User: The target is a molluscan NHR domain-containing protein.

Target sequence: MTGDLNSLRAPSLQFHDVHGDNIELLCNKSRARRHESFCKGICFSNRPININERVYVKFVETNTSWSGVLRFGFTSVNPATLRGPDLPRYACPDLTNKPGNWAKALGERYTASNILLHFSVNRAGDVNYGVNGEEKGLFFSGVSTDQPVWAMLDIYGNTVGVEFSHANAGQYWGRSC

Starting minibinder: SLDPDDPEFREDVKEQFRVFRARYPGLSASEVKRILLESPAFTKLSKYFTKAQLRQLFREAAQ

Co-folded model of the target and the binder:
């Protein structure tokens, strides 16, 4: 198995303790689950993401009663300076309208619970993504990379539970926490 | 808990309707409303709102 060398050398990702009110952290903070409603699910990585580091996010729970899919991107605002209750109800647009926050919704065709998303930001500020090992290309651009950025997720709508993971994790669906 | 009289919850419902409507960019508001009335999202929200209230929120979400 050939993995992403950056993924193998970087500390494992966990969710930051600062998160939206409807989020519970599970599996040693590697999984975030929205326990109510469709919103208040903003989450962050527990550390900055390196340039060209692939962030892997496995969809572990979905609920088709709500509309919309995971929003994802980056923030240059250190989550430790925020308080969970002060986070907006939606990342898009209520956080992305604030400087230092960039995110966009994953296409609604990606609502299955067996999706493995990966995304990264390059030095030019371009965010690229892929699904189940297939590169999908540019998601959006314009991220400022002259300071640290954290991964930002909004566990929104149809997306109920996600887990930070690694390359080829889609082949290991038997793992539970 | 969810309160139908909470202005923030009503704004949340309108947000859900805008996201729902975006699934069908080629359809009129009337066609999308018909699809919505048969959807799981509508069923879930019917616990909190009457059909008339949901139709009104759907109209407001388009504004």
């Amino acid at each position: 198995m050939t993995g992403d060398l950056n993924s193998l050398r970087a500390p494992s990702l966990q969710f930051h303790d600062v998160h939206g009110d409807n989020i519970e952290l599970l599996c040693n903070k590697s999984r975030a689950r929205r326990h109510e409603s469709f919103c208040k699910g903003i989450c962050f990585s527990n550390r900055p993401i390196n340039i060209n580091e692939r962030v892997y996010v496995k969809f572990v729970e979905t609920n088709t009663s709500w509309s919309g899919v995971l929003r994802f991107g980056f923030t240059s605002v250190n989550p430790a300076t925020l308080r969970g209750p002060d986070l907006p109800r939606y990342a898009c647009p209520d956080l992305t309208n604030k400087p230092g926050n960039w995110a966009k919704a994953l296409g609604e065709r990606y609502t299955a619970s067996n999706i493995l998303l990966h995304f990264s930001v390059n030095r030019a500020g371009d965010v690229n993504y892929g699904v189940n090992g297939e590169e999908k290309g540019l998601f959006f651009s314009g991220v400022s990379t002259d300071q640290p950025v954290w991964a930002m997720l909004d566990i929104y709508g149809n997306t109920v539970g996600v887990e930070f993971s690694h390359a080829n994790a889609g082949q290991y669906w038997g793992r539970s926490c | 808990s969810l309160d139908p009289d909470d202005p923030e919850f009503r704004e949340d419902v309108k947000e859900q309707f805008r996201v729902f409507r975006a699934r069908y960019p080629g359809l009129s508001a009337s066609e999308v409303k018909r699809i919505l009335l048969e959807s799981p999202a509508f069923t879930k929200l019917s616990k909190y709102f009457t059909k008339a209230q949901l139709r009104q929120l759907f109209r407001e979400a388009a504004q």

All structures and binding effects here are computed estimates that only experiments could confirm.

The first trial changes the binder by L2->P/E15->D/R23->E. L2 grazes the target's E36, E15 lies against F38 and Y90 and hydrogen-bonds to Y156, and R23 touches S67 and forms a salt bridge with E108. Should this bind worse than the template, our best design so far?

Model: Yes, it is predicted to bind worse, with no reliable pose. Reversing the charge beside the target's E108 may contribute, though no change is tested alone.

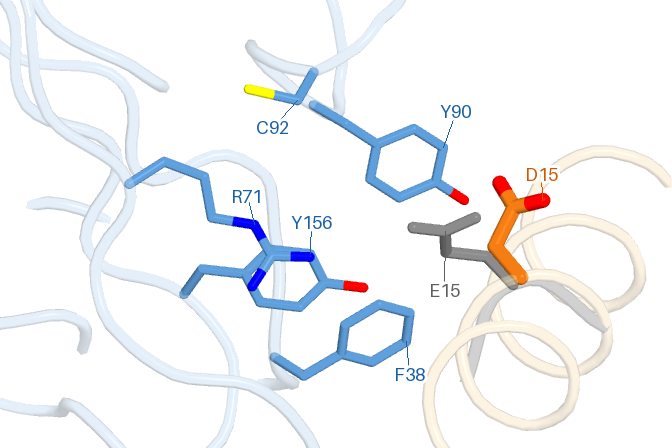
E15->D overlaid on the earlier pose near F38, Y90 and Y156, with old side chains gray, new ones orange and target residues blue. Here and below, any dashes link polar atoms that lie close in one sampled model; some don't hold up in repeat predictions, and the text doesn't count them.

User: In the binder's third helix, A41 brushes the target's S65, and K44 rests on S65 and W66. Would A41->S/K44->F improve our hit?

Model: Yes, a predicted improvement, and this becomes the template. S41 hydrogen-bonds to the target's S65 backbone, while F44 covers S65 and W66. An aromatic ring probably suits tryptophan better than lysine does, but either change could be responsible.

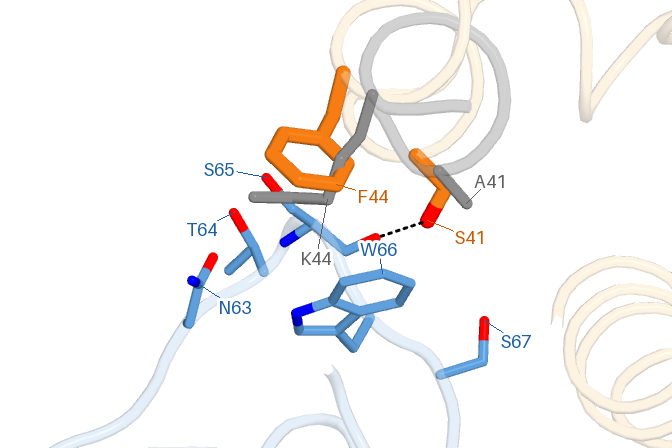
A41->S/K44->F beside the target's S65 and W66.

User: Q16 contacts the target's F38, W66 and S67, bonding to the S67 backbone. R23 pairs with E108, and L45 skims W66. Is Q16->W/R23->W/L45->Q enhancing, neutral or detrimental for affinity?

Model: Strongly detrimental in the prediction, with no dependable placement. Two bulky rings may crowd the interface while displacing its polar links.

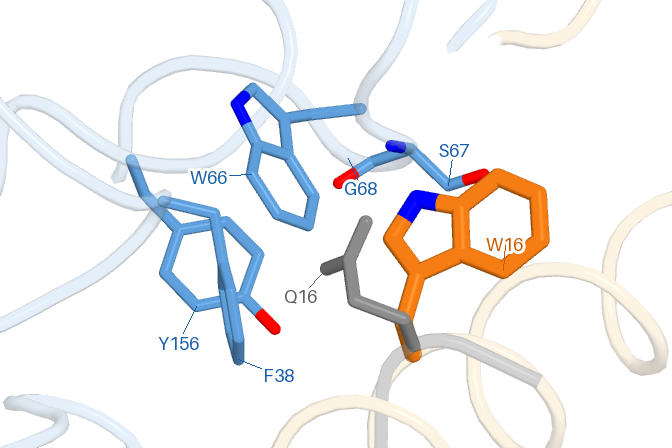
Q16->W overlaid on the earlier pose near the target's F38, W66 and S67.

User: In the first helix, V19 sits against the target's S67 and Y156, F20 grazes S67, and A22 has no steady partner. Would V19->N/F20->Y/A22->V bind better or worse?

Model: Much worse, by prediction. The pose is uncertain, so contacts cannot explain the loss.

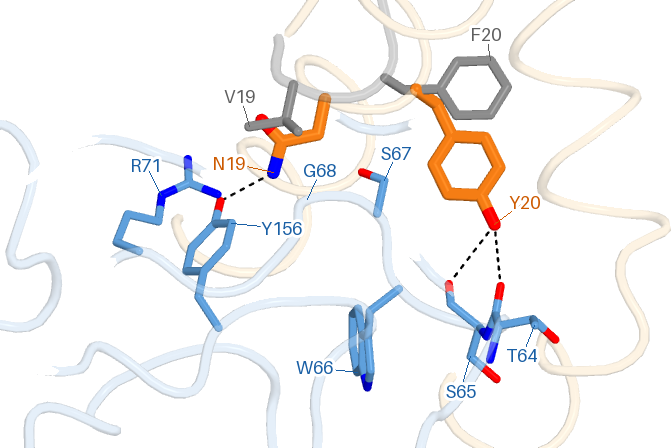
V19->N/F20->Y near the target's S67 and Y156.

User: Describe how V19->N/R23->D binds, given that V19 meets the target's S67 and Y156 and R23 pairs with E108.

Model: It is expected to bind far more weakly, without a settled pose. In the template's arrangement, aspartate would probably face the target's like-charged E108.

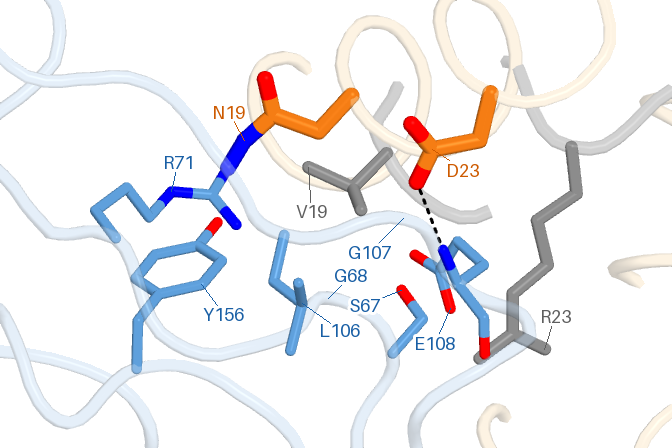
V19->N/R23->D near the target's R71, E108 and Y156.

User: With A22->V/R23->D, replacing an alanine without steady contacts and the partner of the target's E108, does the binder hold on differently?

Model: Yes, it loses much of its predicted hold and has no clear pose. The missing salt bridge may again go uncompensated.

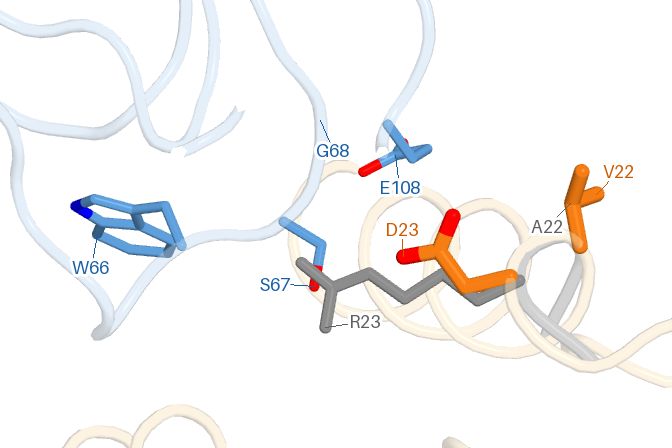
A22->V/R23->D overlaid on the earlier pose near the target's S67 and E108.

User: E15 touches the target's F38, Y90 and Y156, S41 bonds to the S65 backbone, and F44 covers S65 and W66. Should E15->V/S41->Y/F44->L bind worse?

Model: Yes, far worse in the model, which cannot place it reliably. Valine cannot supply E15's hydrogen bond, and both earlier changes are replaced, so several causes are plausible.

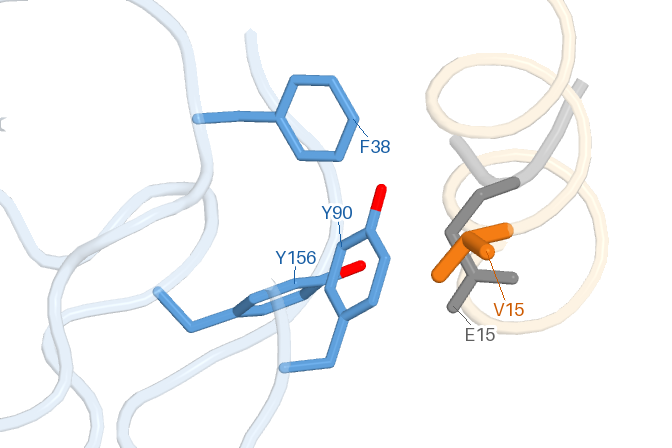
E15->V near the target's F38, Y90 and Y156.

User: E8 forms a salt bridge with the target's R89, V19 meets S67 and Y156, and P40 brushes T64 and S65. Would E8->L/V19->T/P40->L be an improvement?

Model: No, a large predicted setback, with an unresolved pose. Leucine cannot keep the salt bridge, but the other changes may matter as much.

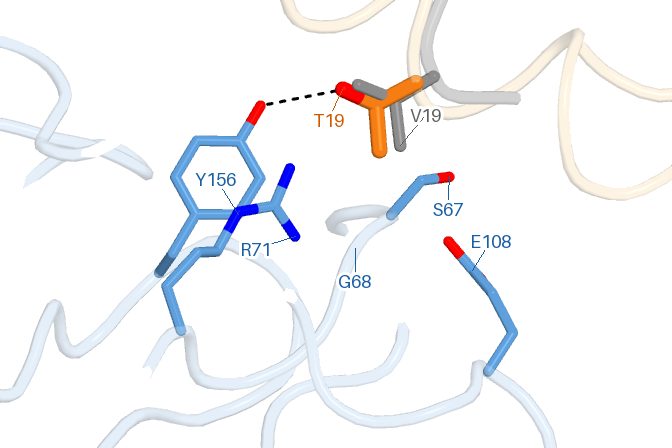
V19->T near the target's S67 and Y156.

User: How would you classify S41->Q/F44->Y, at the residues that bond to the target's S65 backbone and cover S65 and W66?

Model: Neutral, as predicted, so the template stays. Q41 lies against the target's S65 and W66 and hydrogen-bonds to S67, while Y44 keeps phenylalanine's contacts. The bond to Y156 passes from the binder's E15 to Q16. Keeping an aromatic ring and a polar link likely makes this an even trade.

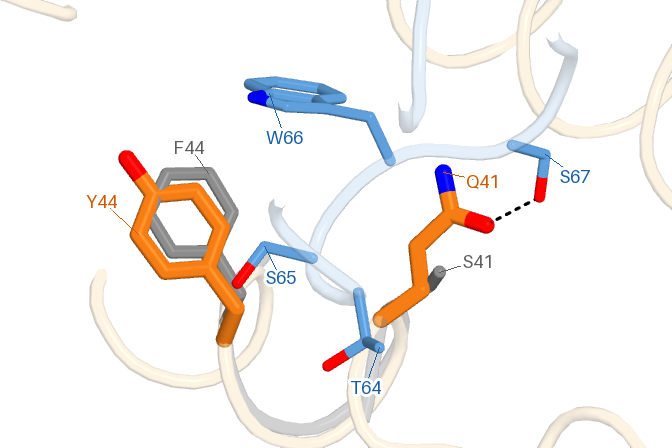
S41->Q/F44->Y beside the target's S65, W66 and S67.

User: E15 and V19 both touch the target's Y156, with E15 also on F38 and Y90, and V19 on S67. Is E15->D/V19->N better or worse?

Model: Far worse, as computed, with no trustworthy pose. The shorter acid may not reach Y156 from the template's position.

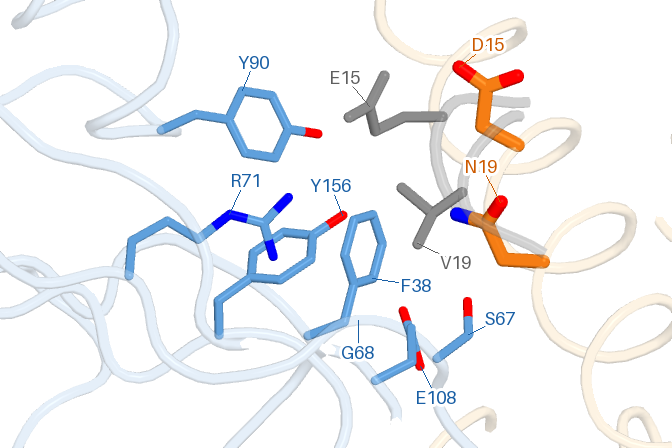
E15->D/V19->N near the target's Y90 and Y156.

User: Describe binding for E15->D/F20->Y, where E15 bonds to the target's Y156 and F20 just grazes S67.

Model: Predicted binding is much weaker, and the placement is uncertain. Shortening E15 may again cost its bond, though tyrosine's part is unknown.

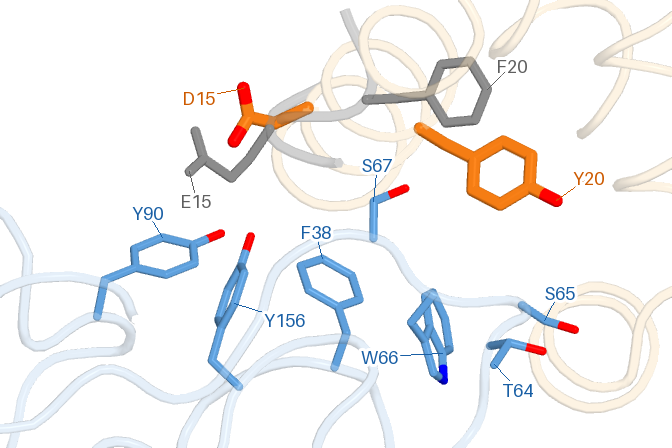
E15->D/F20->Y near the target's S67, Y90 and Y156.

User: D12 touches the target's F38, pairs with R89 and hydrogen-bonds to Y90. Q16 nestles among F38, W66 and S67. Does D12->E/Q16->L alter the hold?

Model: Yes, the modelled hold drops sharply, leaving no firm pose. Leucine cannot bond to the target's S67 backbone, and a longer acid may fit poorly.

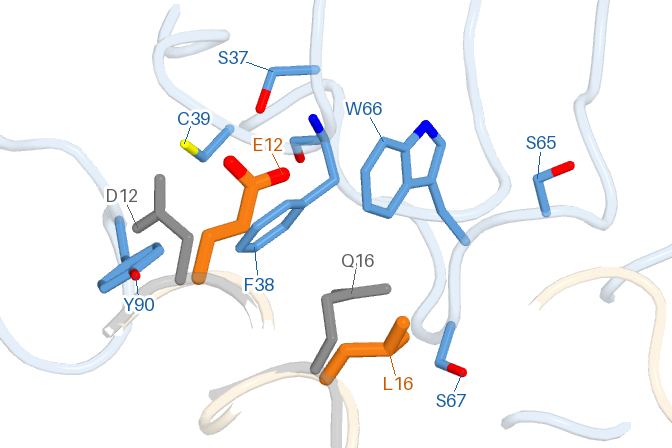
D12->E/Q16->L overlaid on the earlier pose near the target's F38, W66 and Y90.

User: Q16 bonds to the target's S67 backbone, and F20 skims S67. Should Q16->K/F20->P bind worse?

Model: Yes, much worse by prediction, with no credible pose. Proline may distort the first helix, and lysine lacks glutamine's amide.

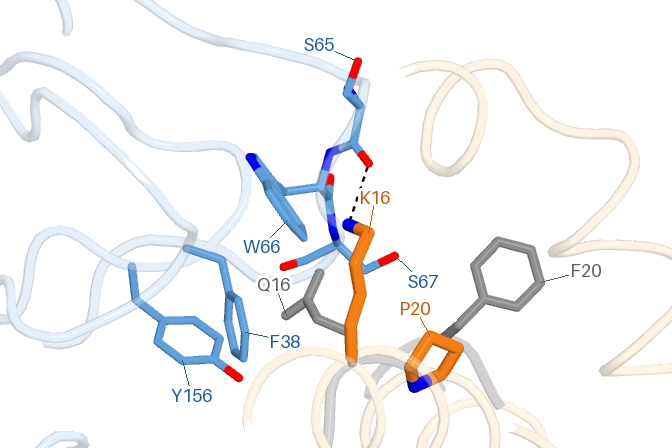
Q16->K/F20->P near the target's F38, W66 and S67.

User: E15 contacts the target's F38, Y90 and Y156, V19 meets S67 and Y156, and R23 pairs with E108. Would E15->D/V19->N/R23->D improve our hit?

Model: Yes, a large predicted improvement, making it the template. The binder shifts. D15 hydrogen-bonds to the target's Y90, N19 bonds to Y156, and D23 forms a salt bridge with R71 and touches A105. The binder's unchanged Y24 now reaches A105, G107 and the L106 backbone, while E8 leaves R89 and L2 leaves W66.

N19 fares badly with only D15 or only D23, so the three probably support the shifted pose together.

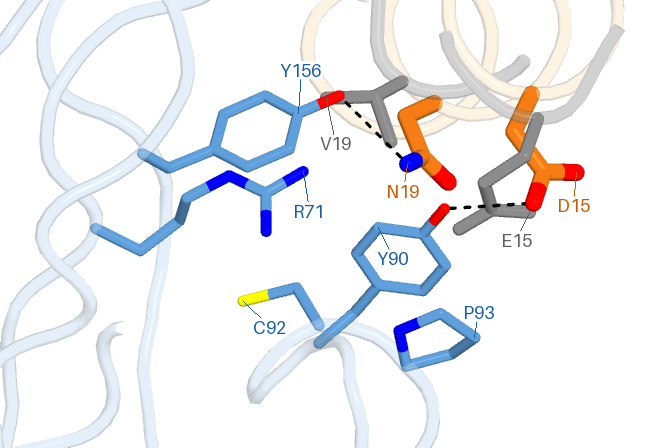
E15->D/V19->N near the target's Y90 and Y156, with the old binder overlaid on the new pose.

User: D23 pairs with the target's R71, and S41 now touches W66 and bonds to S67 and the T64 backbone. How would you classify D23->K/S41->Q?

Model: Strongly detrimental in the model, with no reliable pose. Lysine probably repels the target's R71. Q41 is tolerated in an earlier variant, though in a different pose.

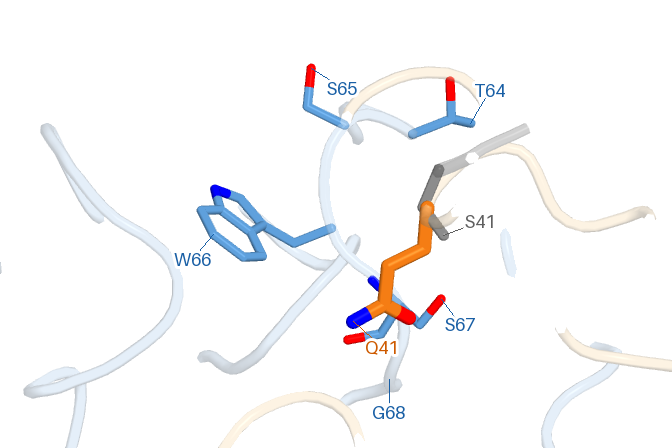
S41->Q overlaid on the earlier pose near the target's T64, W66 and S67.

User: F9 rests on the target's W66, and N19 bonds to Y156. Would F9->Y/N19->Q bind better or worse?

Model: Much worse, as predicted, and the pose is unclear. Both changes are conservative, suggesting little room for the extra hydroxyl, the longer amide, or both.

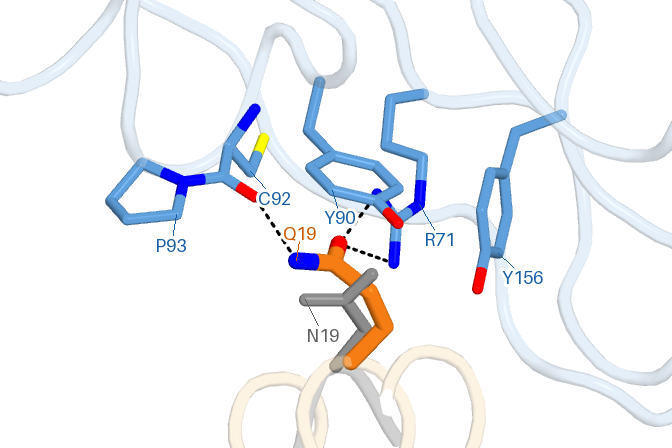
N19->Q near the target's Y90 and Y156.

User: E8 now lacks a steady partner, Q16 bonds to the target's S67 and Y156, and Y24 contacts A105 through E108. Describe how E8->S/Q16->K/Y24->F binds.

Model: It is expected to bind far more weakly, without a settled placement. Losing Q16's amide or Y24's hydroxyl could remove hydrogen bonds to the target.

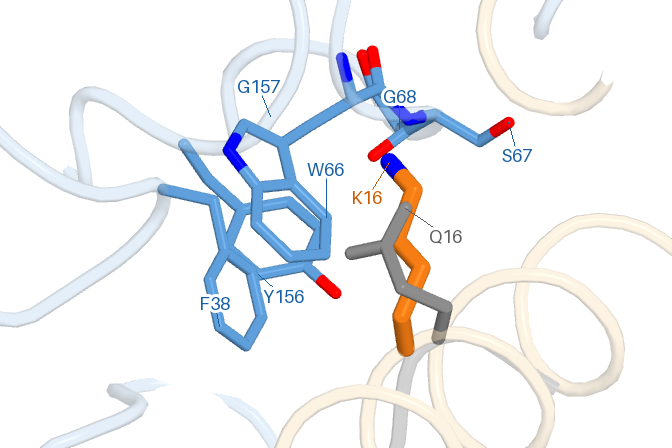
Q16->K overlaid on the earlier pose near the target's S67 and Y156.

User: F20 now lies against the target's E108, and A22 still has no steady contact. Does F20->Y/A22->V change the hold?

Model: Yes, it is predicted to hold better and becomes the template. Y20 adds a hydrogen bond to the target's E108, V22 packs against C92 and P93, and N19 gains contact with Y90. This pair fares badly earlier alongside V19->N, so its benefit likely depends on the shifted pose.

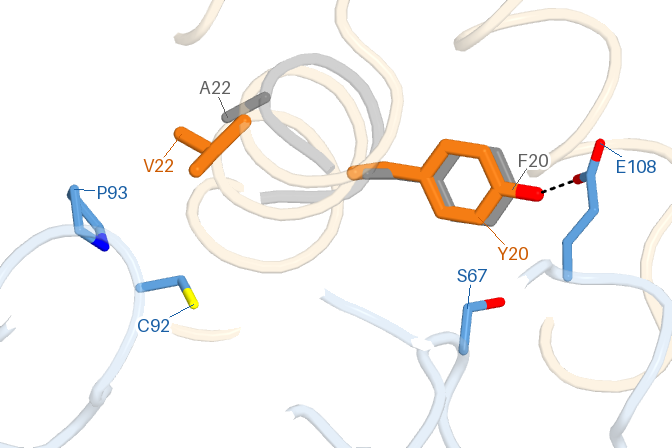
F20->Y/A22->V beside the target's C92, P93 and E108.

User: Which design is best overall, and what does this target want?

Model: The last template, predicted to bind far better than the start, with a confident interface. It carries E15->D/V19->N/F20->Y/A22->V/R23->D/A41->S/K44->F.

Final sequence: SLDPDDPEFREDVKDQFRNYRVDYPGLSASEVKRILLESPSFTFLSKYFTKAQLRQLFREAAQ

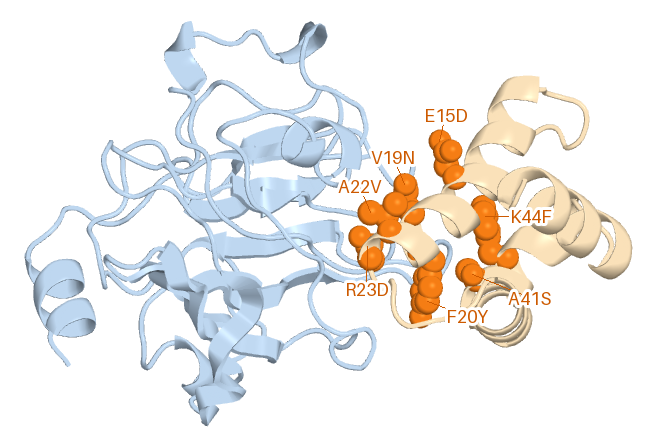
The final complex, with the target pale blue, the binder pale orange and changed side chains as orange spheres.

The predictions favor short polar side chains installed together on the first helix: D15 for the target's Y90, N19 for Y156 and D23 for R71. They also favor keeping D12 opposite R89 and Q16 among F38, W66, S67 and Y156. In this pose, tyrosines at binder positions 20 and 24 suit the target's A105–E108 loop, and valine at 22 suits C92 and P93. Around the target's W66, they favor aromatic rings at binder positions 9 and 44, with serine at 41 bonding to the same loop.

The predictions argue against replacing Q16, putting proline in the first helix, placing a positive charge opposite the target's R71, or installing only part of the D15/N19/D23 set. All of this comes from grouped changes, so each residue's role remains an inference.